# Side-chain changes in a minibinder against a bacterial DUF4365 domain-containing protein

This site on a bacterial DUF4365 domain-containing protein posed a problem of charge and shape. Lysines and arginines lay among polar groups and a few aromatic and aliphatic side chains, so a binder had to cover nonpolar surface while compensating for the water that charged groups would lose.

Target sequence: MRHDWSRLNHMQIGRYAEYFAKMHLVLLGLDVYSAEVDDRGIDFVVRQEPDRYWDVQVKSVRKLNYVFMRKEVFRLRHNLLLALVLFEEEREPDLYLIPASRWETPDGLFVDRDYDGKASKPEYGLNLSRKRLPELDPFRFDHAGASIFGPSAPA

Starting binder sequence: MKELIDKILSLFLELFAEIKIPRGDELYNGIKSKFENPEVSISEALDDAANKADNSAERYLEYSHPTKEEKDKAIKIYMKIFNTIKEARAQ

Backbone model:
């Protein structure tokens, strides 16, 4: 079975998701550079133009489950993207490209959590569910490429 | 089915002992109670267990900074859980 994702462990799923995201960004004509120094939050860098770079954090999720990013490394800035790779059995993964700035306006799907008084550290998150998944449609790779990297590119 | 559920629960005990999760007994009891609740289908309980296994693994890797040996040990237990859940879903 080509898409038997349950055979892969968490490290292998993460590695596959990173390759999957990189391959798709190459399809947009972007230059892709691996990050060697900081593996806490930035998985790779993309160059759109000589002076325009994007930092990309990859997150993988099996089935619809809560996804989190530590606020320590996932800061809401204009040039940070989340590449979300959603794995479901017997299907090619889905790729979403989500600007980190989207969390500036939290809602039921895009959550902002401070675990005040608990051991857990502050996080941004995605409350993925079958009901809420269509709210990610604007961020699907096929749609987001034009809106993020399209002709309205600033200098 | 009952044998597979008992195996899943035993594997969660092994996992939570290995990663030394705070309040692991509360998390384990939460998983177990879903399987024992007559208002929760077996399919729902298996999905809950799979989600908790995935989330626990991600948090362990992200927050605990395990050594390669610690990662390998925990990942083996996680894979046993996922494979047992897969087997239970096939029945």
């Amino acid at each position: 079975m080509r898409h038997d994702w349950s055979r892969l462990n968490h490290m292998q799923i993460g590695r596959y998701a990173e390759y999957f995201a990189k391959m798709h960004l190459v399809l947009l004509g972007l230059d892709v550079y691996s990050a060697e120094v900081d593996d806490r939050g930035i998985d790779f860098v993309v160059r759109q133009e000589p002076d325009r770079y994007w930092d990309v954090q990859v997150k993988s999720v099996r089935k619809l489950n809560y996804v989190f990013m530590r606020k320590e490394v996932f800061r809401l800035r204009h040039n940070l993207l989340l590449a979300l790779v959603l794995f479901e059995e017997e299907r090619e993964p889905d790729l979403y490209l989500i600007p980190a700035s989207r969390w500036e306006t939290p809602d039921g799907l895009f959550v902002d959590r401070d675990y005040d008084g608990k051991a857990s550290k502050p996080e941004y998150g995605l409350n993925l569910s079958r009901k809420r998944l269509p709210e990610l449609d604007p961020f699907r790779f096929d749609h987001a490429g034009a809106s993020i990297f399209g002709p309205s590119a600033p200098a | 089915m009952k044998e597979l559920i008992d195996k899943i629960l035993s594997l969660f005990l092994e996992l939570f002992a290995e990663i030394k999760i705070p309040r692991g007994d509360e998390l384990y009891n939460g998983i177990k109670s879903k399987f024992e609740n007559p208002e929760v289908s077996i399919s729902e309980a298996l999905d809950d267990a799979a989600n908790k296994a995935d989330n626990s693994a991600e948090r362990y890797l992200e927050y605990s900074h395990p050594t390669k040996e610690e990662k390998d040990k925990a990942i083996k237990i996680y894979m046993k859980i996922f494979n047992t859940i897969k087997e239970a879903r096939a029945q």

All structures and binding effects were computed, and none was measured experimentally. Each variant was made from, and compared with, the current lead, initially the starting binder.

## Asparagine 55 to isoleucine and arginine 59 to histidine

These two changes in helix 3 ranked far lower than the start. Binder Asn55 had only grazed the target, whereas Arg59 had rested on target Phe68 and formed a salt bridge with Glu123. The variant had no reliable binding pose. Short, mostly neutral histidine probably could not keep that bridge, although the changes were not separated.

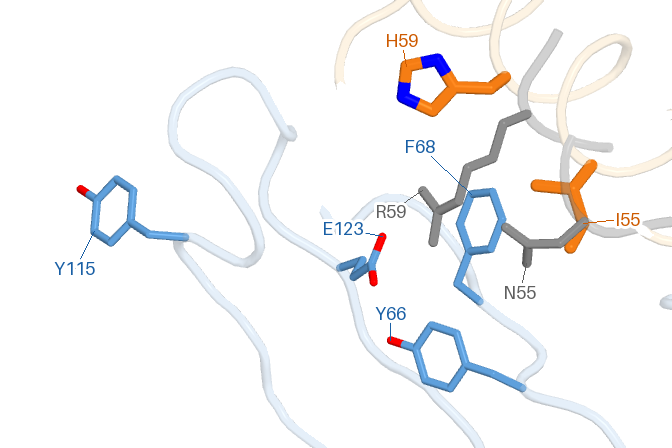
Arginine 59 to histidine and asparagine 55 to isoleucine, with old side chains gray, new ones orange, and target Tyr66, Phe68, Tyr115 and Glu123 blue. Each close-up shows one of several predicted models, with close polar atoms joined by dashes; the text follows the consensus of the predictions, so the two can differ.

## Glutamate 44 to aspartate

Predicted affinity was about the same with aspartate at this helix 3 position, and the change was not kept. Neither acid made steady contact with the target.

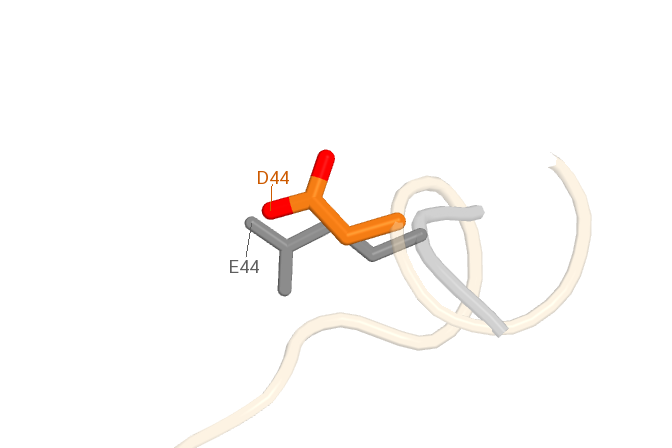
Glutamate 44 to aspartate, with no target residue close enough to draw.

## Leucine 61 to proline and glutamate 62 to aspartate

Changing these helix 3 neighbours gave far lower predicted affinity. Binder Leu61 had touched target Met11, while Glu62 had paired with target Lys59 and Arg70 and lain against Phe68. No dependable complex emerged. Proline may have distorted the helix, or aspartate may have fallen short of the basic partners.

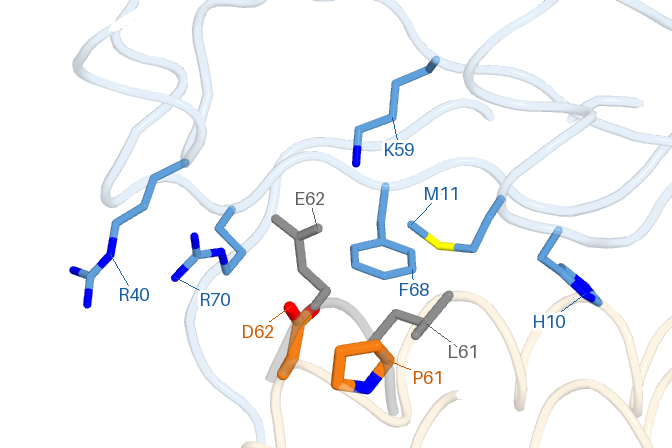
Glutamate 62 to aspartate and leucine 61 to proline, laid onto the earlier pose near target Met11, Lys59, Phe68 and Arg70.

## Alanine 50 to threonine and leucine 61 to glutamine

This helix 3 variant ranked higher and became the current lead, carrying both changes forward. Unlike alanine, binder Thr50 packed against target Arg62, while Gln61 gave up leucine's contact with target Met11.

The pose shifted, bringing binder Asp54 and Glu58 against target His10, and binder Tyr78 against target Asn9. Binder Asn51 lost a backbone hydrogen bond to target Asn65, and binder Ala57 and Glu62 lost their packing against target His10 and Arg70, respectively. The new seating may explain the gain, but neither change could be credited alone.

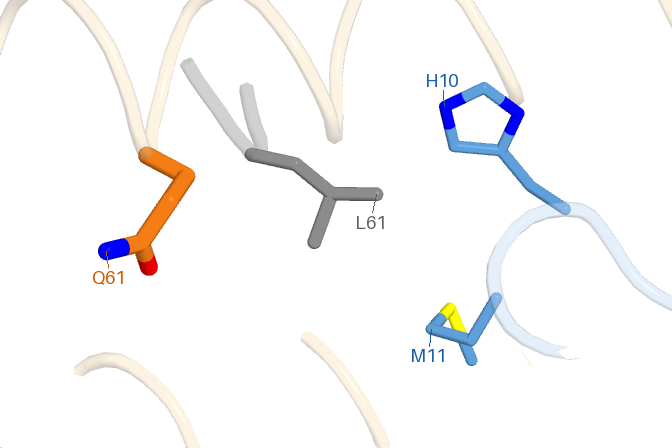
Leucine 61 to glutamine beside target His10 and Met11.

## Tyrosine 63 to glutamate and aspartate 72 to asparagine

The pair ranked far lower than the current lead. In helix 3, binder Tyr63 had nestled against target Phe68, Arg70 and Lys121 and hydrogen-bonded to Glu123; glutamate retained only the Arg70 contact. Binder Glu62 also left target Phe68 and switched its salt bridge from target Arg70 to Lys59. Position 72, in helix 4, made no steady contact in either form, so losing the ring was the likelier cause.

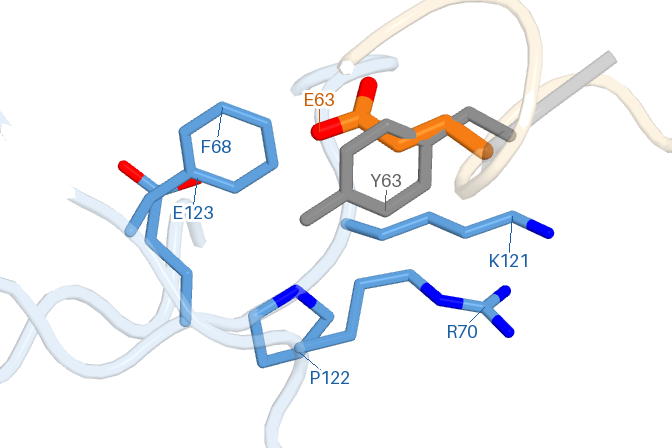
Tyrosine 63 to glutamate among target Phe68, Arg70, Lys121, Pro122 and Glu123.

## Glutamate 44 to aspartate, on the current lead

Shortening this acid again left the ranking essentially unchanged, and glutamate stayed. Both side chains still lacked a steady target partner.

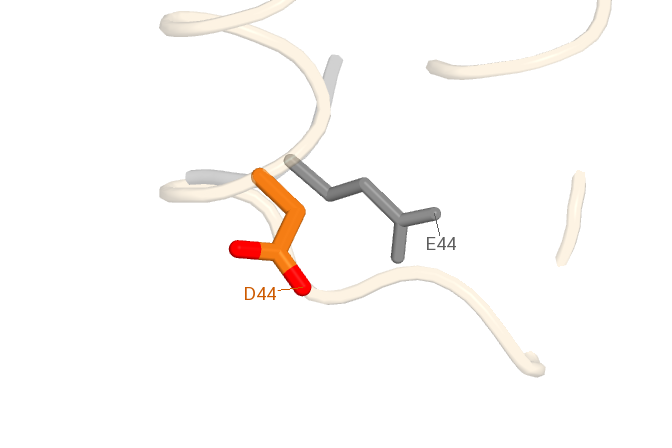
Glutamate 44 to aspartate, with no target residue within drawing range.

## Glutamate 58 to aspartate and arginine 59 to leucine

Predicted affinity was far lower after these helix 3 changes, and the binder could not be placed reliably. Its Glu58 had lain against target His10 and Phe68 and paired with target Lys59, while its Arg59 had engaged target Phe68 and Glu123. Shortening one side chain and neutralizing the other plausibly weakened both salt bridges.

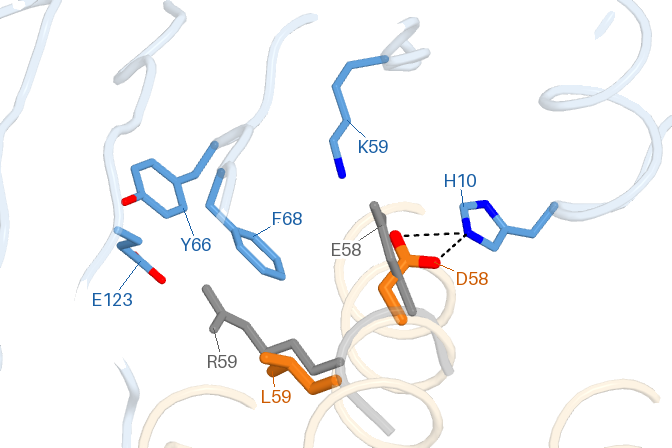
Glutamate 58 to aspartate and arginine 59 to leucine near target His10, Lys59, Phe68 and Glu123.

## Arginine 59 to lysine

With lysine at position 59 as its only change, the variant ranked far lower. Arginine's contacts with target Phe68 and Glu123 gave way to an uncertain pose. Positive charge alone was apparently insufficient: arginine's flat guanidinium group can lie against a ring while donating hydrogen bonds to a carboxylate, which lysine's amine mimics poorly.

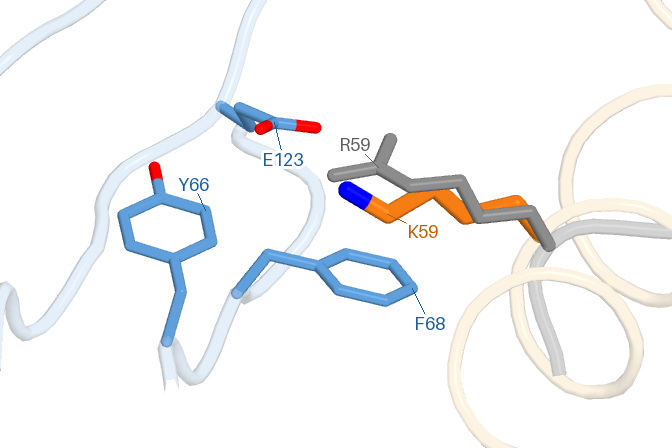
Arginine 59 to lysine, laid onto the earlier pose beside target Tyr66, Phe68 and Glu123.

## Aspartate 54 to leucine

Leucine at this helix 3 position gave far lower predicted affinity and no convincing complex. In the current lead, binder Asp54 touched target His10 and formed a salt bridge with target Arg62. Leucine has a similar branched shape but no charge, suggesting that the ion pair mattered.

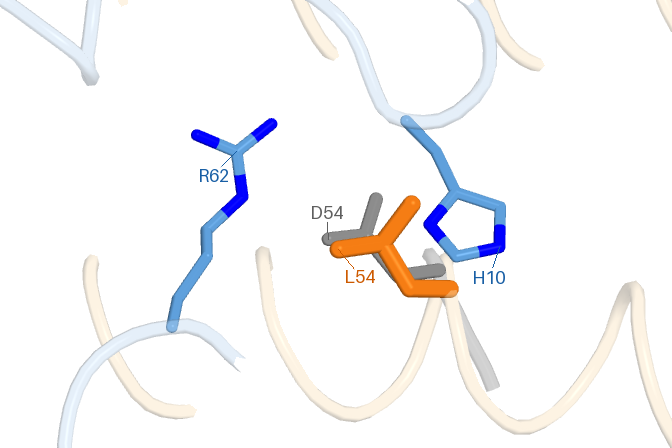
Aspartate 54 to leucine, laid onto the earlier pose near target His10 and Arg62.

## Asparagine 55 to serine and lysine 86 to arginine

Predicted affinity was higher, and both changes entered the current lead. Binder Asn55 had brushed target Phe68, whereas serine made no steady contact. In helix 4, binder Lys86 had started out engaging target Asp4 and Ser6, but by now sat near the like charge of target Arg7, as did its replacement. These contacts did not explain the improvement.

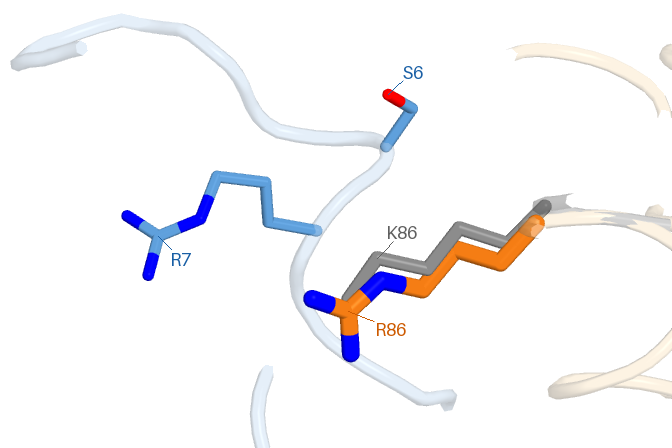
Lysine 86 to arginine beside target Ser6 and Arg7.

## Serine 43 to lysine

This single change in helix 3 ranked far lower. Binder Ser43 had no steady target contact, yet the lysine variant had no reliable pose. Added positive charge might have been unfavourable near a basic surface, but the contacts offered no explanation.

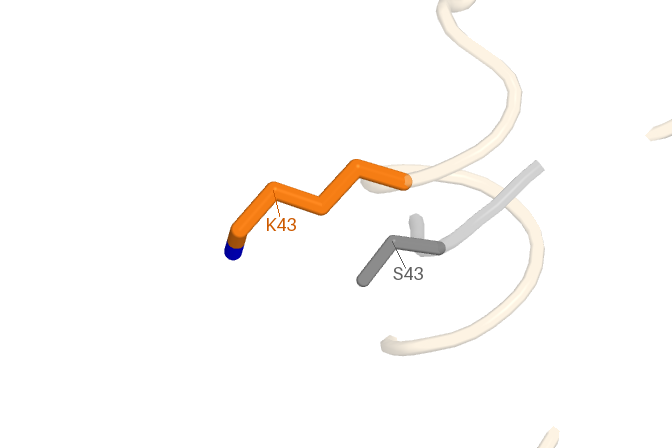
Serine 43 to lysine, with no target residue near enough to show.

## Aspartate 54 to glutamine and arginine 89 to glutamine

With two glutamines, predicted affinity was far lower and the binding geometry uncertain. Binder Arg89, in helix 4, had only skimmed target Ser6, while Asp54 had engaged target His10 and Arg62. Losing the acid was the more probable cause, consistent with the leucine result.

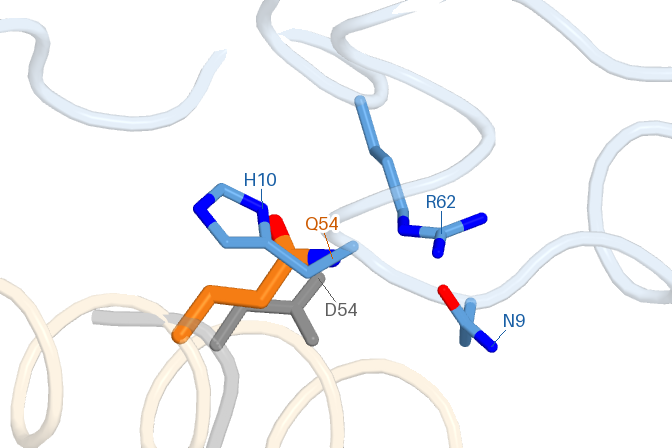
Aspartate 54 to glutamine, laid onto the earlier pose near target Asn9, His10 and Arg62.

## Arginine 59 to glutamate

The charge reversal ranked far lower and yielded no trustworthy pose. It removed arginine's fit against target Phe68 and would have set an acid opposite target Glu123, presumably turning attraction into repulsion.

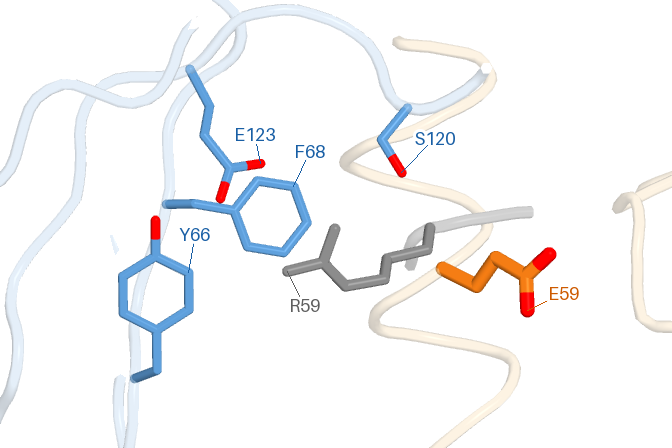
Arginine 59 to glutamate with target Tyr66, Phe68, Ser120 and Glu123.

## Tyrosine 78 to histidine

Predicted affinity was far lower with histidine at this helix 4 position. Binder Tyr78 had covered target Asn9 and Met11 and hydrogen-bonded to the His10 backbone; histidine only packed against His10. Elsewhere, binder Asn51 and Ala57 gained contacts, but binder Glu58 left target His10, and binder Phe82 traded target Leu8 for Arg62. The smaller ring probably could not replace the reach of tyrosine and its hydroxyl.

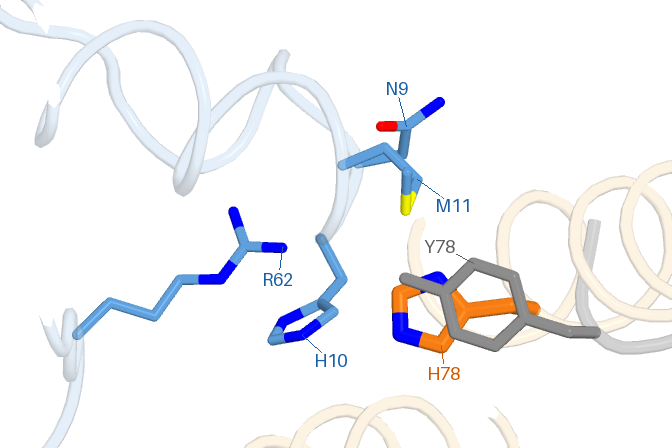
Tyrosine 78 to histidine among target Asn9, His10, Met11 and Arg62.

## Aspartate 54 to tyrosine and tyrosine 63 to valine

This variant ranked far lower and adopted a different pose. Binder Tyr54 met target Tyr19, Lys22 and Met23 instead of His10 and Arg62, while Val63 kept none of tyrosine's contacts around target Phe68. The new packing apparently did not compensate for losing both anchors.

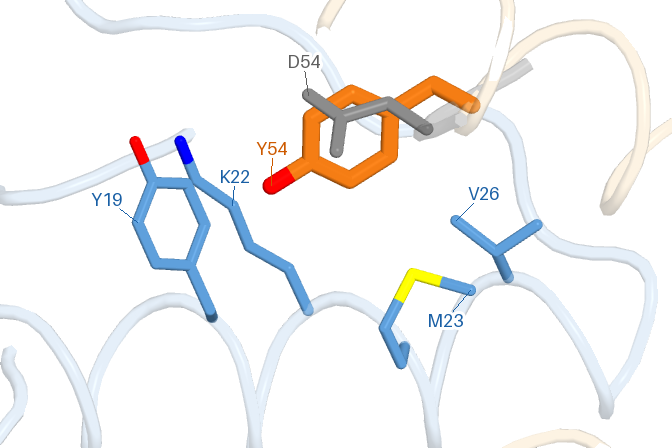
Aspartate 54 to tyrosine, with the old binder laid onto the new pose near target Tyr19, Lys22, Met23 and Val26.

## Arginine 86 to leucine

Leucine at position 86 ranked higher and was kept. Binder Arg86 had sat near positively charged target Arg7, whereas leucine only lightly touched target Ser6 and Arg7. Binder Phe82 gained packing against target Arg7, and binder Arg89 against target Ser6. Relieving the repulsion probably let helix 4 settle closer.

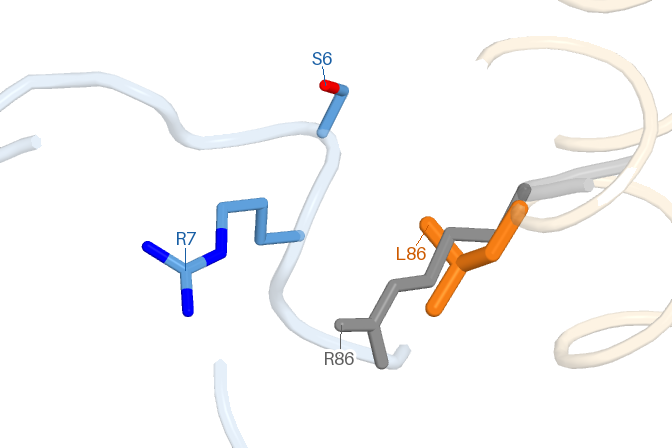
Arginine 86 to leucine beside target Ser6 and Arg7.

## The final design and what the target wants

The last variant was the best overall, ranking far higher than the start with a confidently predicted interface. It carried alanine 50 to threonine, asparagine 55 to serine, leucine 61 to glutamine and, by way of arginine, lysine 86 to leucine.

Final binder sequence: MKELIDKILSLFLELFAEIKIPRGDELYNGIKSKFENPEVSISEALDDATNKADSSAERYQEYSHPTKEEKDKAIKIYMKIFNTILEARAQ

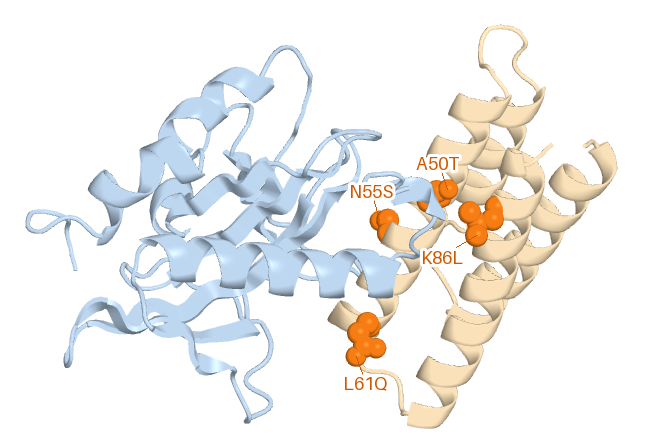
The final complex, with the target pale blue, the binder pale orange and side chains that differ from the start as orange spheres.

Along helix 3, the predictions favoured acids facing the target's bases: binder Asp47, Asp54, Glu58 and Glu62 paired with target Lys63, Arg62, Lys59 and Arg70, respectively. They also favoured arginine specifically at binder position 59 and tyrosine at 63, both engaging target Phe68 and Glu123. Binder Thr50, Ser55 and Gln61 were favoured only as parts of paired changes.

Along helix 4, the preferred design placed Tyr78, Met79 and Phe82 against the target stretch from Arg7 to Met11, with tyrosine supplying a hydrogen bond to the backbone and an uncharged side chain at binder position 86. The predictions argued against removing the binder's acid at 54, replacing its Arg59 even with lysine, shrinking either interface tyrosine, or placing positive charge at 43 or 86.